# Editing a minibinder against GrpE

The target was protein GrpE from unclassified Planctomycetota.

Target sequence: MTHNEMTRPEIQRDTGPPEGPVVPSAQLAGAESRAEAETIKATPPCQEPSIGGLADLLAERDDLVRRLQRVSADYVNYQKRILRDIEQVREFANEDLIKALLPVLDDIDRALGAAEATLPPRDPLLLGLQLVRDKAVAALRQFGLEAIDSLSKPFDPDRHCAVEVDTSGESPPNTVVRETRKGYVLKSRTIRPAMVVVSAAVNANKPTATD

Starting binder: GLTFKEKKQIIKDFLKNIIKRLNLIIKAADDADDDDDDDDSESDVDLKKLKRIIKKIIELLEKLIKIN

Predicted structure:
């Protein structure tokens, strides 16, 4: 009488009763059997599956499937959010270490300036220090660190911090005439603005400071 | 003033201070990452690369001081 059993995929060798604890070892495993047993305990006695009883069971199954599908989608969305959050935490940790290195780069630049001022142009210490500076910058560029090219550029408040105004009139107005500290960009975001001296505005016909 | 030897020594002493600061930065990074050593995941690979770069800079500076 179980014609459907014989037409199912290969593992449907169940000849068990249509109900009860000897549930057909149907494709759905024991979980289906236990759920039906629980339902039978709470349900009025309708032992023979009628068309209405079977339809109710199929509707319940379809509802459970929809609920599982929703939970699965929620779980996938949760996983995507967690991965995004982890990447964001990693980015901040790298940034802190890179920020701690910026004063070291400043000190290397200071040492290089001192060597250039006091040693011959071909001195091995000077040349070696230039090489170290270049290698350090190149290595950090792989993480997206770039020095801001400030000198002789128009002042940009997103990249520069003006700490002094040059009133000499030797440069076009609102132009960076000197860089007192390098600024840096990490992956398109300014992590430290350059400290710069900016030329005075066009209308610099102010009284002279020297009288 | 100062002889070339004295000027070089001043610069080398400054480089030694840079090396000290770099070592402190590595130590601080290691202390901040003081979870179990097995907690390192692929997400920490960039931090390990940064530490390796710092150690390379130290090596180059030490070599530069030693040669000169």
């Amino acid at each position: 009488m179980t014609h459907n059993e014989m037409t199912r995929p290969e593992i449907q060798r169940d000849t068990g009763p249509p109900e009860g604890p000897v549930v057909p070892s149907a494709q759905l495993a024991g979980a289906e059997s236990r759920a039906e047993a629980e339902t039978i305990k709470a349900t009025p006695p309708c032992q023979e599956p009628s068309i209405g009883g079977l339809a109710d069971l199929l509707a319940e199954r379809d509802d459970l499937v929809r609920r599982l599908q929703r939970v699965s989608a929620d779980y996938v969305n949760y996983q995507k959010r967690i991965l995004r959050d982890i990447e964001q935490v990693r980015e901040f940790a790298n940034e802190d270490l890179i920020k701690a290195l910026l004063p070291v780069l400043d000190d290397i630049d200071r040492a290089l300036g001192a060597a250039e001022a006091t040693l011959p142009p071909r001195d091995p210490l000077l040349l070696g220090l230039q090489l170290v500076r270049d290698k350090a910058v190149a290595a950090l560029r792989q993480f997206g660190l770039e020095a801001i090219d400030s000198l002789s550029k128009p002042f940009d408040p997103d990249r520069h911090c003006a700490v002094e105004v040059d009133t000499s009139g030797e440069s076009p107005p609102n132009t960076v005439v000197r860089e007192t500290r390098k600024g840096y960009v990490l992956k398109s975001r300014t992590i430290r603005p350059a400290m710069v001296v900016v030329s005075a505005a066009v209308n610099a016909n102010k009284p002279t400071a020297t009288d | 003033g100062l002889t070339f030897k004295e000027k070089k020594q001043i610069i080398k002493d400054f480089l030694k201070n840079i090396i000290k600061r770099l070592n402190l930065i590595i130590k601080a990074a290691d202390d901040a990452d003081d979870d179990d050593d097995d907690d390192d995941s692929e997400s920490d690979v960039d931090l390990k690369k940064l530490k390796r770069i710092i150690k390379k800079i130290i090596e180059l500076l030490e070599k530069l001081i030693k040669i000169n």

All structures and outcomes here are a structural model's predictions, plausible but untested by experiment.

## L47I and I57T

The first step made L47I and I57T in the binder's second helix, and the predicted effect was neutral. Ile47 lay against the target's Asn94, as leucine had. The smaller, more polar Thr57 only grazed the target's Val132 and Ala136, where isoleucine had rested on Ala136. The starting design stayed.

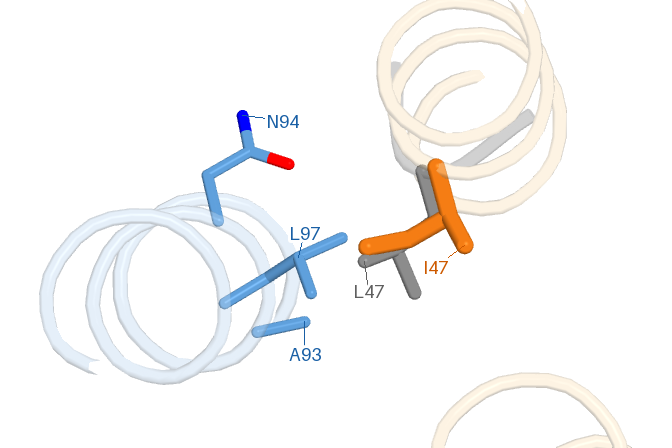
L47I beside the target's Ala93, Asn94 and Leu97, with the old side chain gray, the new one orange and target residues blue. These views use one predicted model apiece and draw its polar contacts as dashes; the text counts only contacts that most of the models share.

## S43T and K49E

With S43T and K49E, also in the second helix, the modelled interface held steady, and neither edit was kept. Position 43 still met the target's Arg90, and position 49 its Phe143. Tolerance of the charge reversal suggested that the latter contact used the side chain's carbon stem more than its tip.

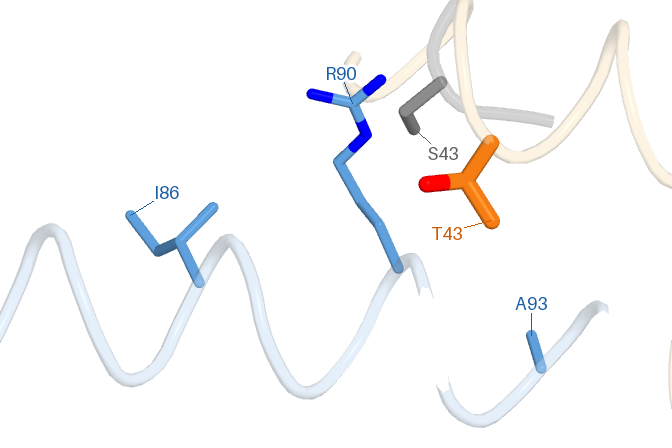
S43T with the target's Ile86, Arg90 and Ala93.

## K12Q and L61F

Pairing K12Q with L61F had a negative predicted effect, and the pair was dropped. In the first helix, Lys12 had only brushed the target's Leu125; in the second, Leu61 had rested on its Val132. The model could not place the edited binder reliably, so the cause remained unclear.

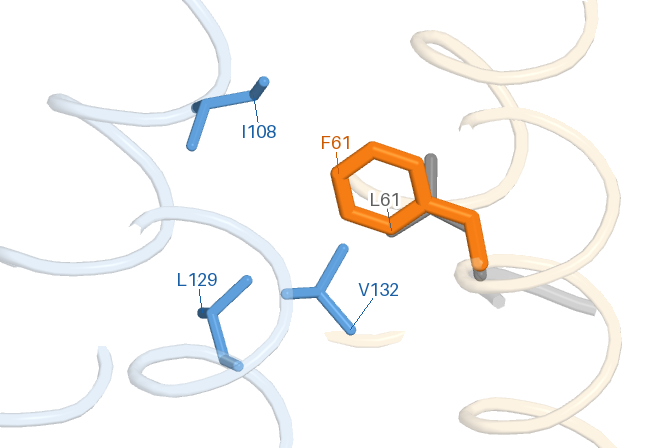
L61F near the target's Ile108, Leu129 and Val132.

## F4L, D35Q and D36A

F4L, D35Q and D36A improved the modelled interface, giving a new best design so far. Near the start of the first helix, Leu4 took over phenylalanine's contact with Pro120 in a target loop. Positions 35 and 36, where that helix runs into the connecting loop, had no lasting target contact before or after. A smaller side chain may have suited the proline, or thinning a very acidic stretch may have helped; the contacts did not say which.

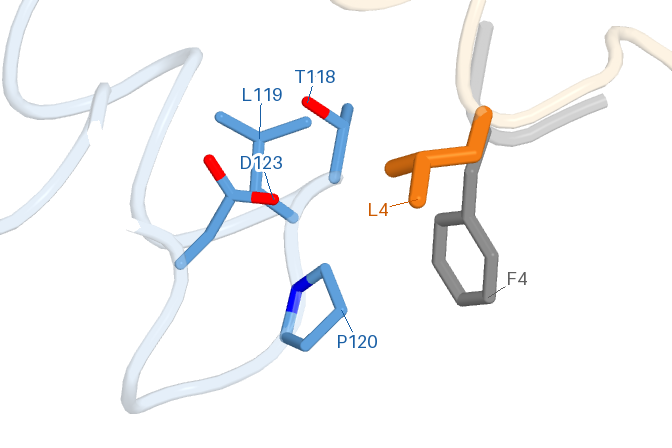
F4L with the target's Thr118, Leu119, Pro120 and Asp123.

## I57L and N68L

After I57L and N68L, the modelled interface deteriorated sharply, and both were discarded. Leu57 still met the target's Ala136. The binder's terminal Asn68 had touched the target's Pro124 and Leu125 and hydrogen-bonded to the Leu125 backbone. Leucine, whose side chain cannot hydrogen-bond, kept none of this, though either edit could have caused the decline.

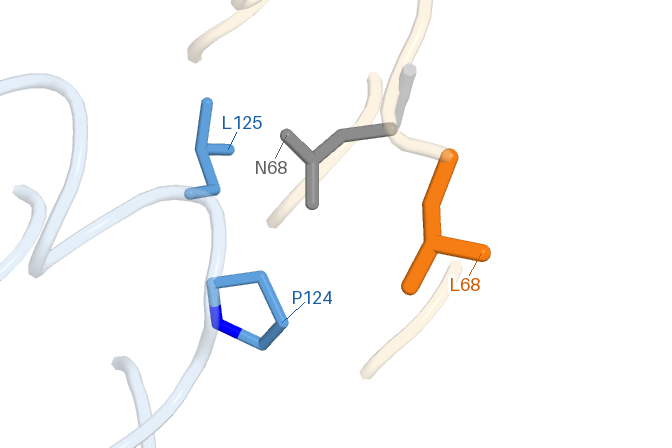
N68L near the target's Pro124 and Leu125.

## K7P and L47F

The predicted effect of K7P with L47F was negative, so neither stayed. Phe47 lay across the target's Ala93, Asn94 and Leu97, a fuller contact than leucine's glancing one. Pro7 still touched the target's Thr118, but the binder's Leu4 left Pro120. Proline lacks a backbone amide hydrogen and may have distorted the start of the first helix.

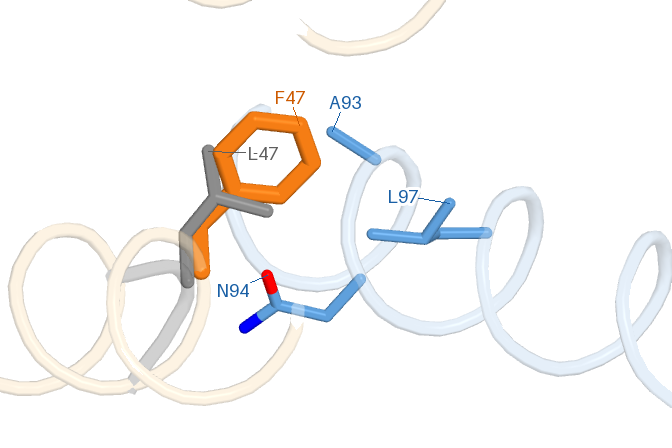
L47F against the target's Ala93, Asn94 and Leu97.

## I11L, L15M and L22Y

I11L, L15M and L22Y, all in the first helix, had a strongly negative predicted effect and were set aside. Ile11 had nestled among the target's Ala115, Leu119 and Leu125, while Leu15 met its Leu129 and Leu22 its Val104. No dependable pose emerged afterwards. Reshaping so much of this hydrophobic face at once may have spoiled the fit.

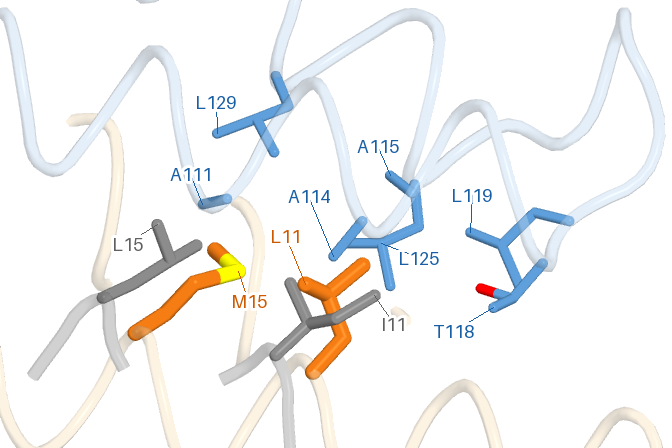
I11L and L15M among target residues including Ala115, Leu119, Leu125 and Leu129.

## L22R and I25L

L22R and I25L made the modelled interface deteriorate badly, and the best design so far stood. Arg22 kept the contact with the target's Val104, added a salt bridge to Asp107, and both touched Pro103 and hydrogen-bonded to its backbone. However, Leu25 lost isoleucine's contact with the target's Ala100, and the binder's Ile54 parted from the target's Leu97. The new polar bonds apparently could not offset the lost hydrophobic packing.

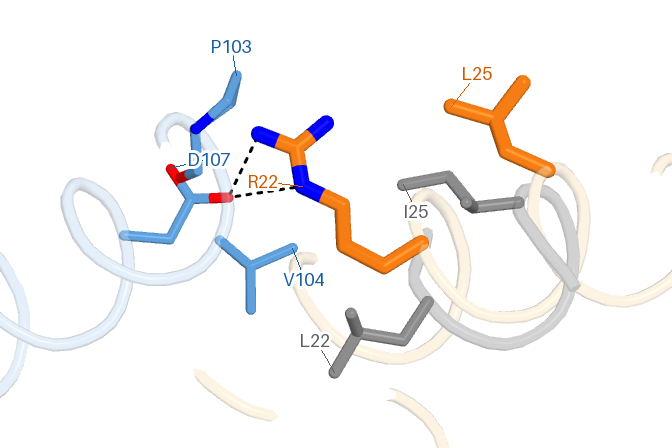
L22R and I25L with the target's Pro103, Val104 and Asp107, the old binder overlaid on the new pose.

## L4F and D44Q

For L4F with D44Q, the predicted effect was negative, and Leu4 and Asp44 remained. The restored phenylalanine reached the target's Leu119 as well as Pro120, while position 44, in the second helix, had no steady target contact either way. The added contact did not explain the decline, but the result fitted a preference for leucine at position 4.

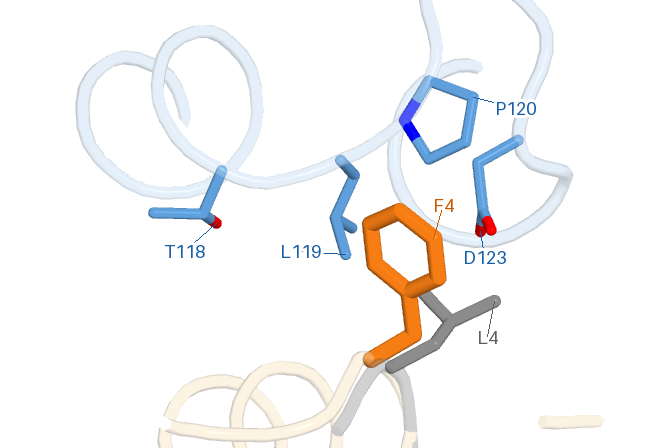
L4F beside the target's Thr118, Leu119, Pro120 and Asp123.

## L60N and N68T

The modelled interface deteriorated with L60N and N68T, which were not kept. In the second helix, Asn60 skimmed the target's Val132 and Lys135 much as leucine had. Thr68 stayed against the target's Pro124 and Leu125 but lost the backbone hydrogen bond. That loss, or asparagine's poor helix-forming tendency at position 60, might have contributed.

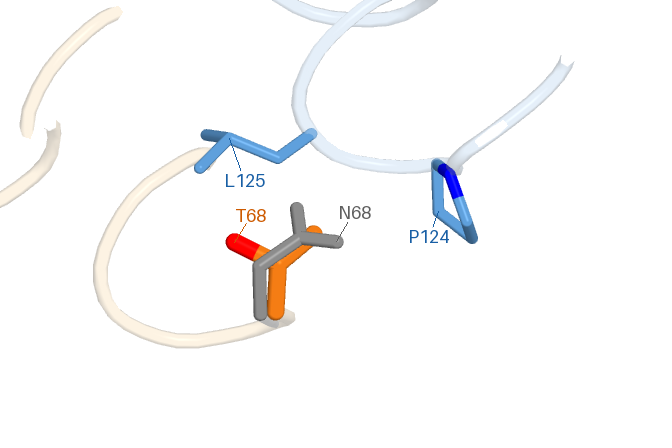
N68T by the target's Pro124 and Leu125, with the old binder superimposed on the new pose.

## K8R and L61F

Combining K8R with L61F had a positive predicted effect, and this became the best design so far. Arg8 preserved lysine's salt bridge to the target's Asp123 and its contact with Leu125. Where Leu61 had met only the target's Val132, Phe61 also reached Ile108 and Leu129, plausibly filling hydrophobic space between the target's helices. The binder's Ile25 also gained the target's Leu97 and Leu101.

L61F had fared poorly alongside K12Q, so its value seemed to depend on the accompanying changes.

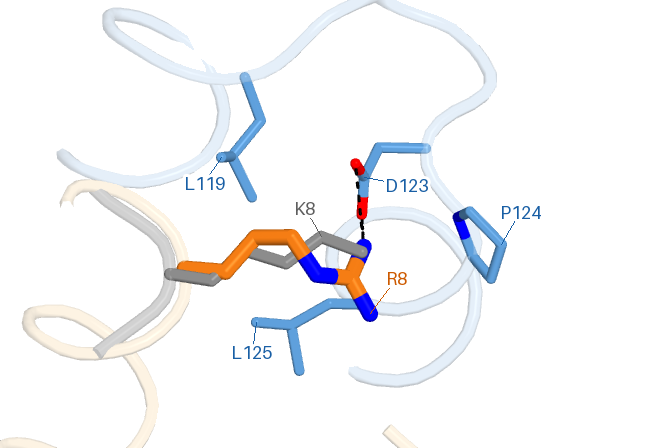
K8R with the target's Leu119, Asp123, Pro124 and Leu125.

## L4F, S41N and L50A

L4F, S41N and L50A together had a strongly negative predicted effect and were rejected. Phe4 still met the target's Pro120, and loop position 41 stayed without a steady contact. In the second helix, Leu50 had spanned the target's Leu97, Ile98 and Phe143, but alanine reached only Phe143. A hollow in that hydrophobic cluster was the likeliest problem, though L4F may have added to it.

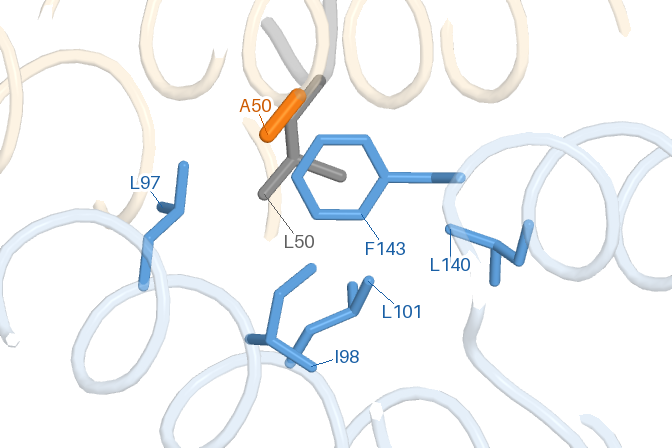
L50A facing the target's Leu97, Ile98, Leu101, Leu140 and Phe143.

## R21K and A32M

With R21K and A32M in the first helix, the modelled interface improved, and both were carried forward. Lys21 retained arginine's salt bridge to the target's Asp107 and its packing against Val104. Ala32 had made no lasting contact, whereas the longer Met32 reached the target's Ala93 and Leu97. This extension of the hydrophobic face was a plausible, though not isolated, source of the gain.

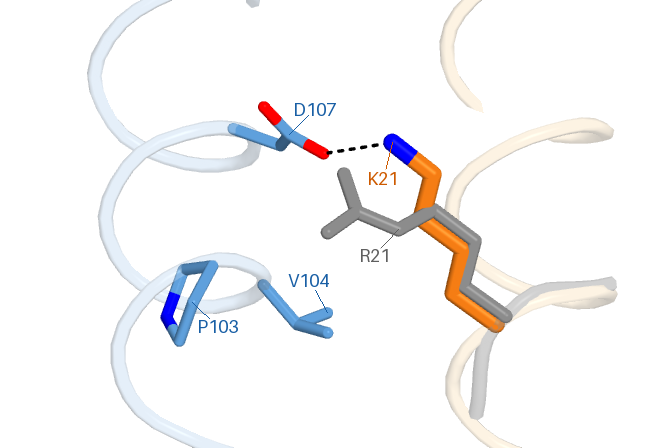
R21K alongside the target's Pro103, Val104 and Asp107.

## D37E, D46I and N68P

D37E, D46I and N68P left the modelled interface about as good as before and were not adopted. Loop position 37 remained without steady contacts. Ile46 kept the contact with the target's Phe143 but gave up aspartate's salt bridge to Lys187, and Pro68 lost all of asparagine's contacts. Neither polar anchor therefore looked indispensable, which weakened the lost hydrogen bond as an explanation for earlier declines.

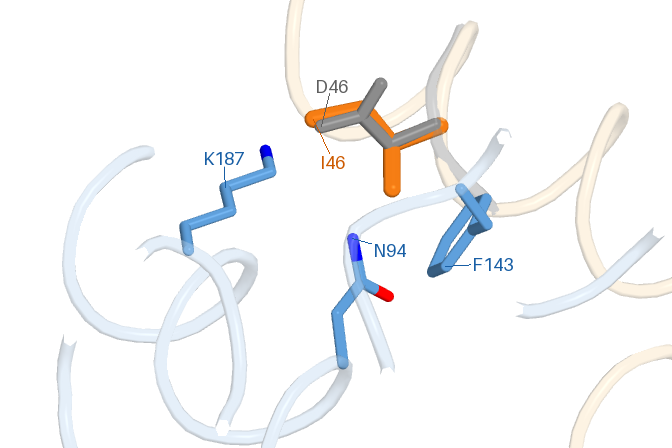
D46I near the target's Asn94, Phe143 and Lys187.

## D46N, I53L and L64Y

Under D46N, I53L and L64Y, all in the second helix, the modelled interface deteriorated severely, and the edits were abandoned. Asn46 lost the salt bridge to the target's Lys187, and Leu53 kept its Ala139 and Leu140 but lost Phe143. Tyr64 stayed over the target's Gly128 while exchanging Leu125 and Leu129 for Val132. Since losing that salt bridge had just been tolerated, altered packing at 53 or 64 seemed the likelier cause.

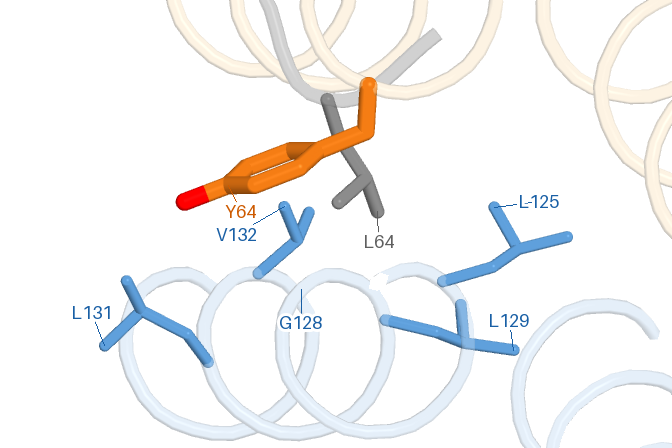
L64Y with the target's Leu125, Gly128, Leu129, Leu131 and Val132.

## K56E and I57L

The predicted effect of K56E and I57L was negative, and they went no further. Position 56 never held a steady target contact, and Leu57 met the target's Ala136 as isoleucine had. Elsewhere, contacts shifted: the binder's Met32 left Leu97 and its Ile53 left Leu140, while its Ile54 gained Leu101. Both steps containing I57L had declined, while threonine was tolerated, hinting that position 57 preferred a side chain branched next to the backbone.

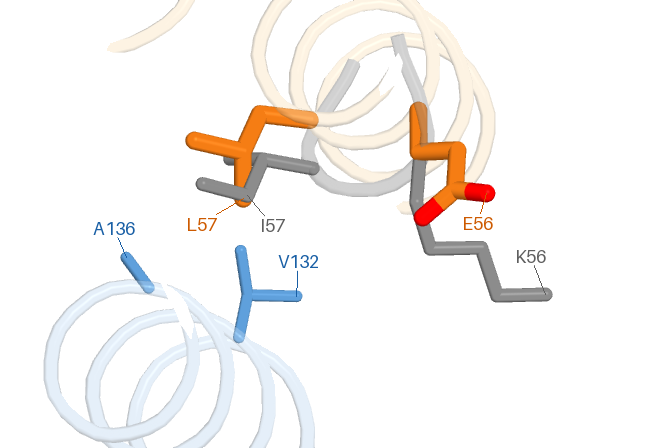
I57L and K56E near the target's Val132 and Ala136.

## K7R and L15F

K7R with L15F had a markedly negative predicted effect, and neither was retained. Arg7 added a hydrogen bond to the backbone of the target's Thr118, and Phe15 touched its Leu125 as well as Leu129. But the binder's Leu64 lost those same leucines, suggesting that the ring had crowded out a neighbor.

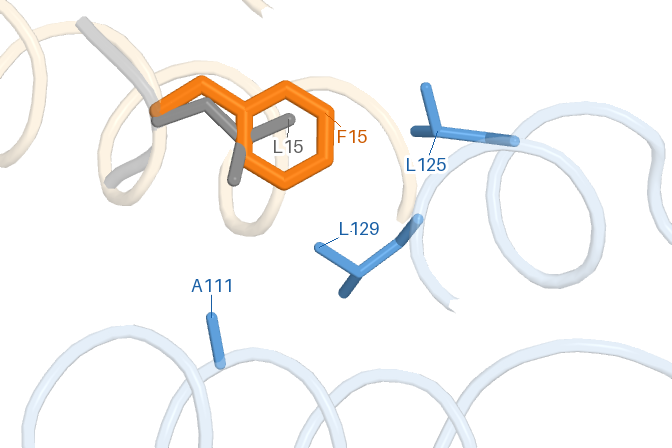
L15F beside the target's Ala111, Leu125 and Leu129.

## L22F and L64R

L22F and L64R produced a neutral predicted effect, leaving the best design so far in place. Phe22 extended beyond the target's Val104 to Leu101 and Ile108, while Arg64 kept only its Gly128, losing Leu125 and Leu129. A gain in one helix may have balanced a loss in the other.

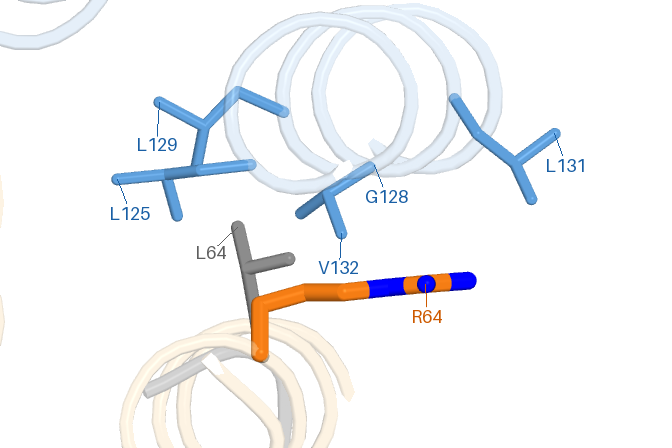
L64R by the target's Leu125, Gly128, Leu129, Leu131 and Val132.

## The best design

The best design overall carried F4L, K8R, R21K, A32M, D35Q, D36A and L61F. Its modelled interface improved greatly on the start and was predicted with confidence.

Final binder: GLTLKEKRQIIKDFLKNIIKKLNLIIKAADDMDDQADDDDSESDVDLKKLKRIIKKIIELFEKLIKIN

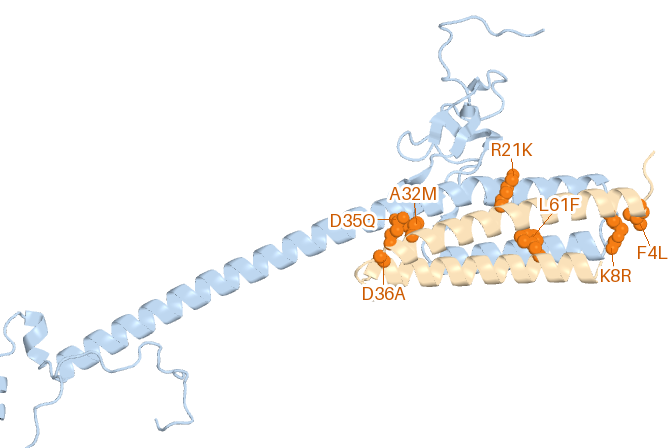
The final complex, with the target pale blue, the binder pale orange and side chains that differ from the start as orange spheres.

## What GrpE wants from a binder

The predictions favored a pair of helices covering the target's hydrophobic face. On the binder's first helix, that meant Ile11, Phe14, Leu15, Ile18, Leu22 and Ile25, with leucine at 4 and a long nonpolar side chain at 32 reaching the target's Leu97. On the second, it meant Leu50 and Ile53 by the target's Phe143, Ile57 on its Ala136, an aromatic ring at 61 among its Ile108, Leu129 and Val132, and Leu64 over its Gly128.

Positive charges at binder positions 8 and 21 suited the target's Asp123 and Asp107, while the polar contacts of the binder's Asp46 and Asn68 appeared replaceable.

Though always tested with other edits, the changes the predictions argued against included alanine at 50, proline at 7, leucine at 57, phenylalanine at 4 or 15, tyrosine at 64, and tyrosine or arginine at 22. Extra contacts at one position often failed to pay when packing was lost elsewhere.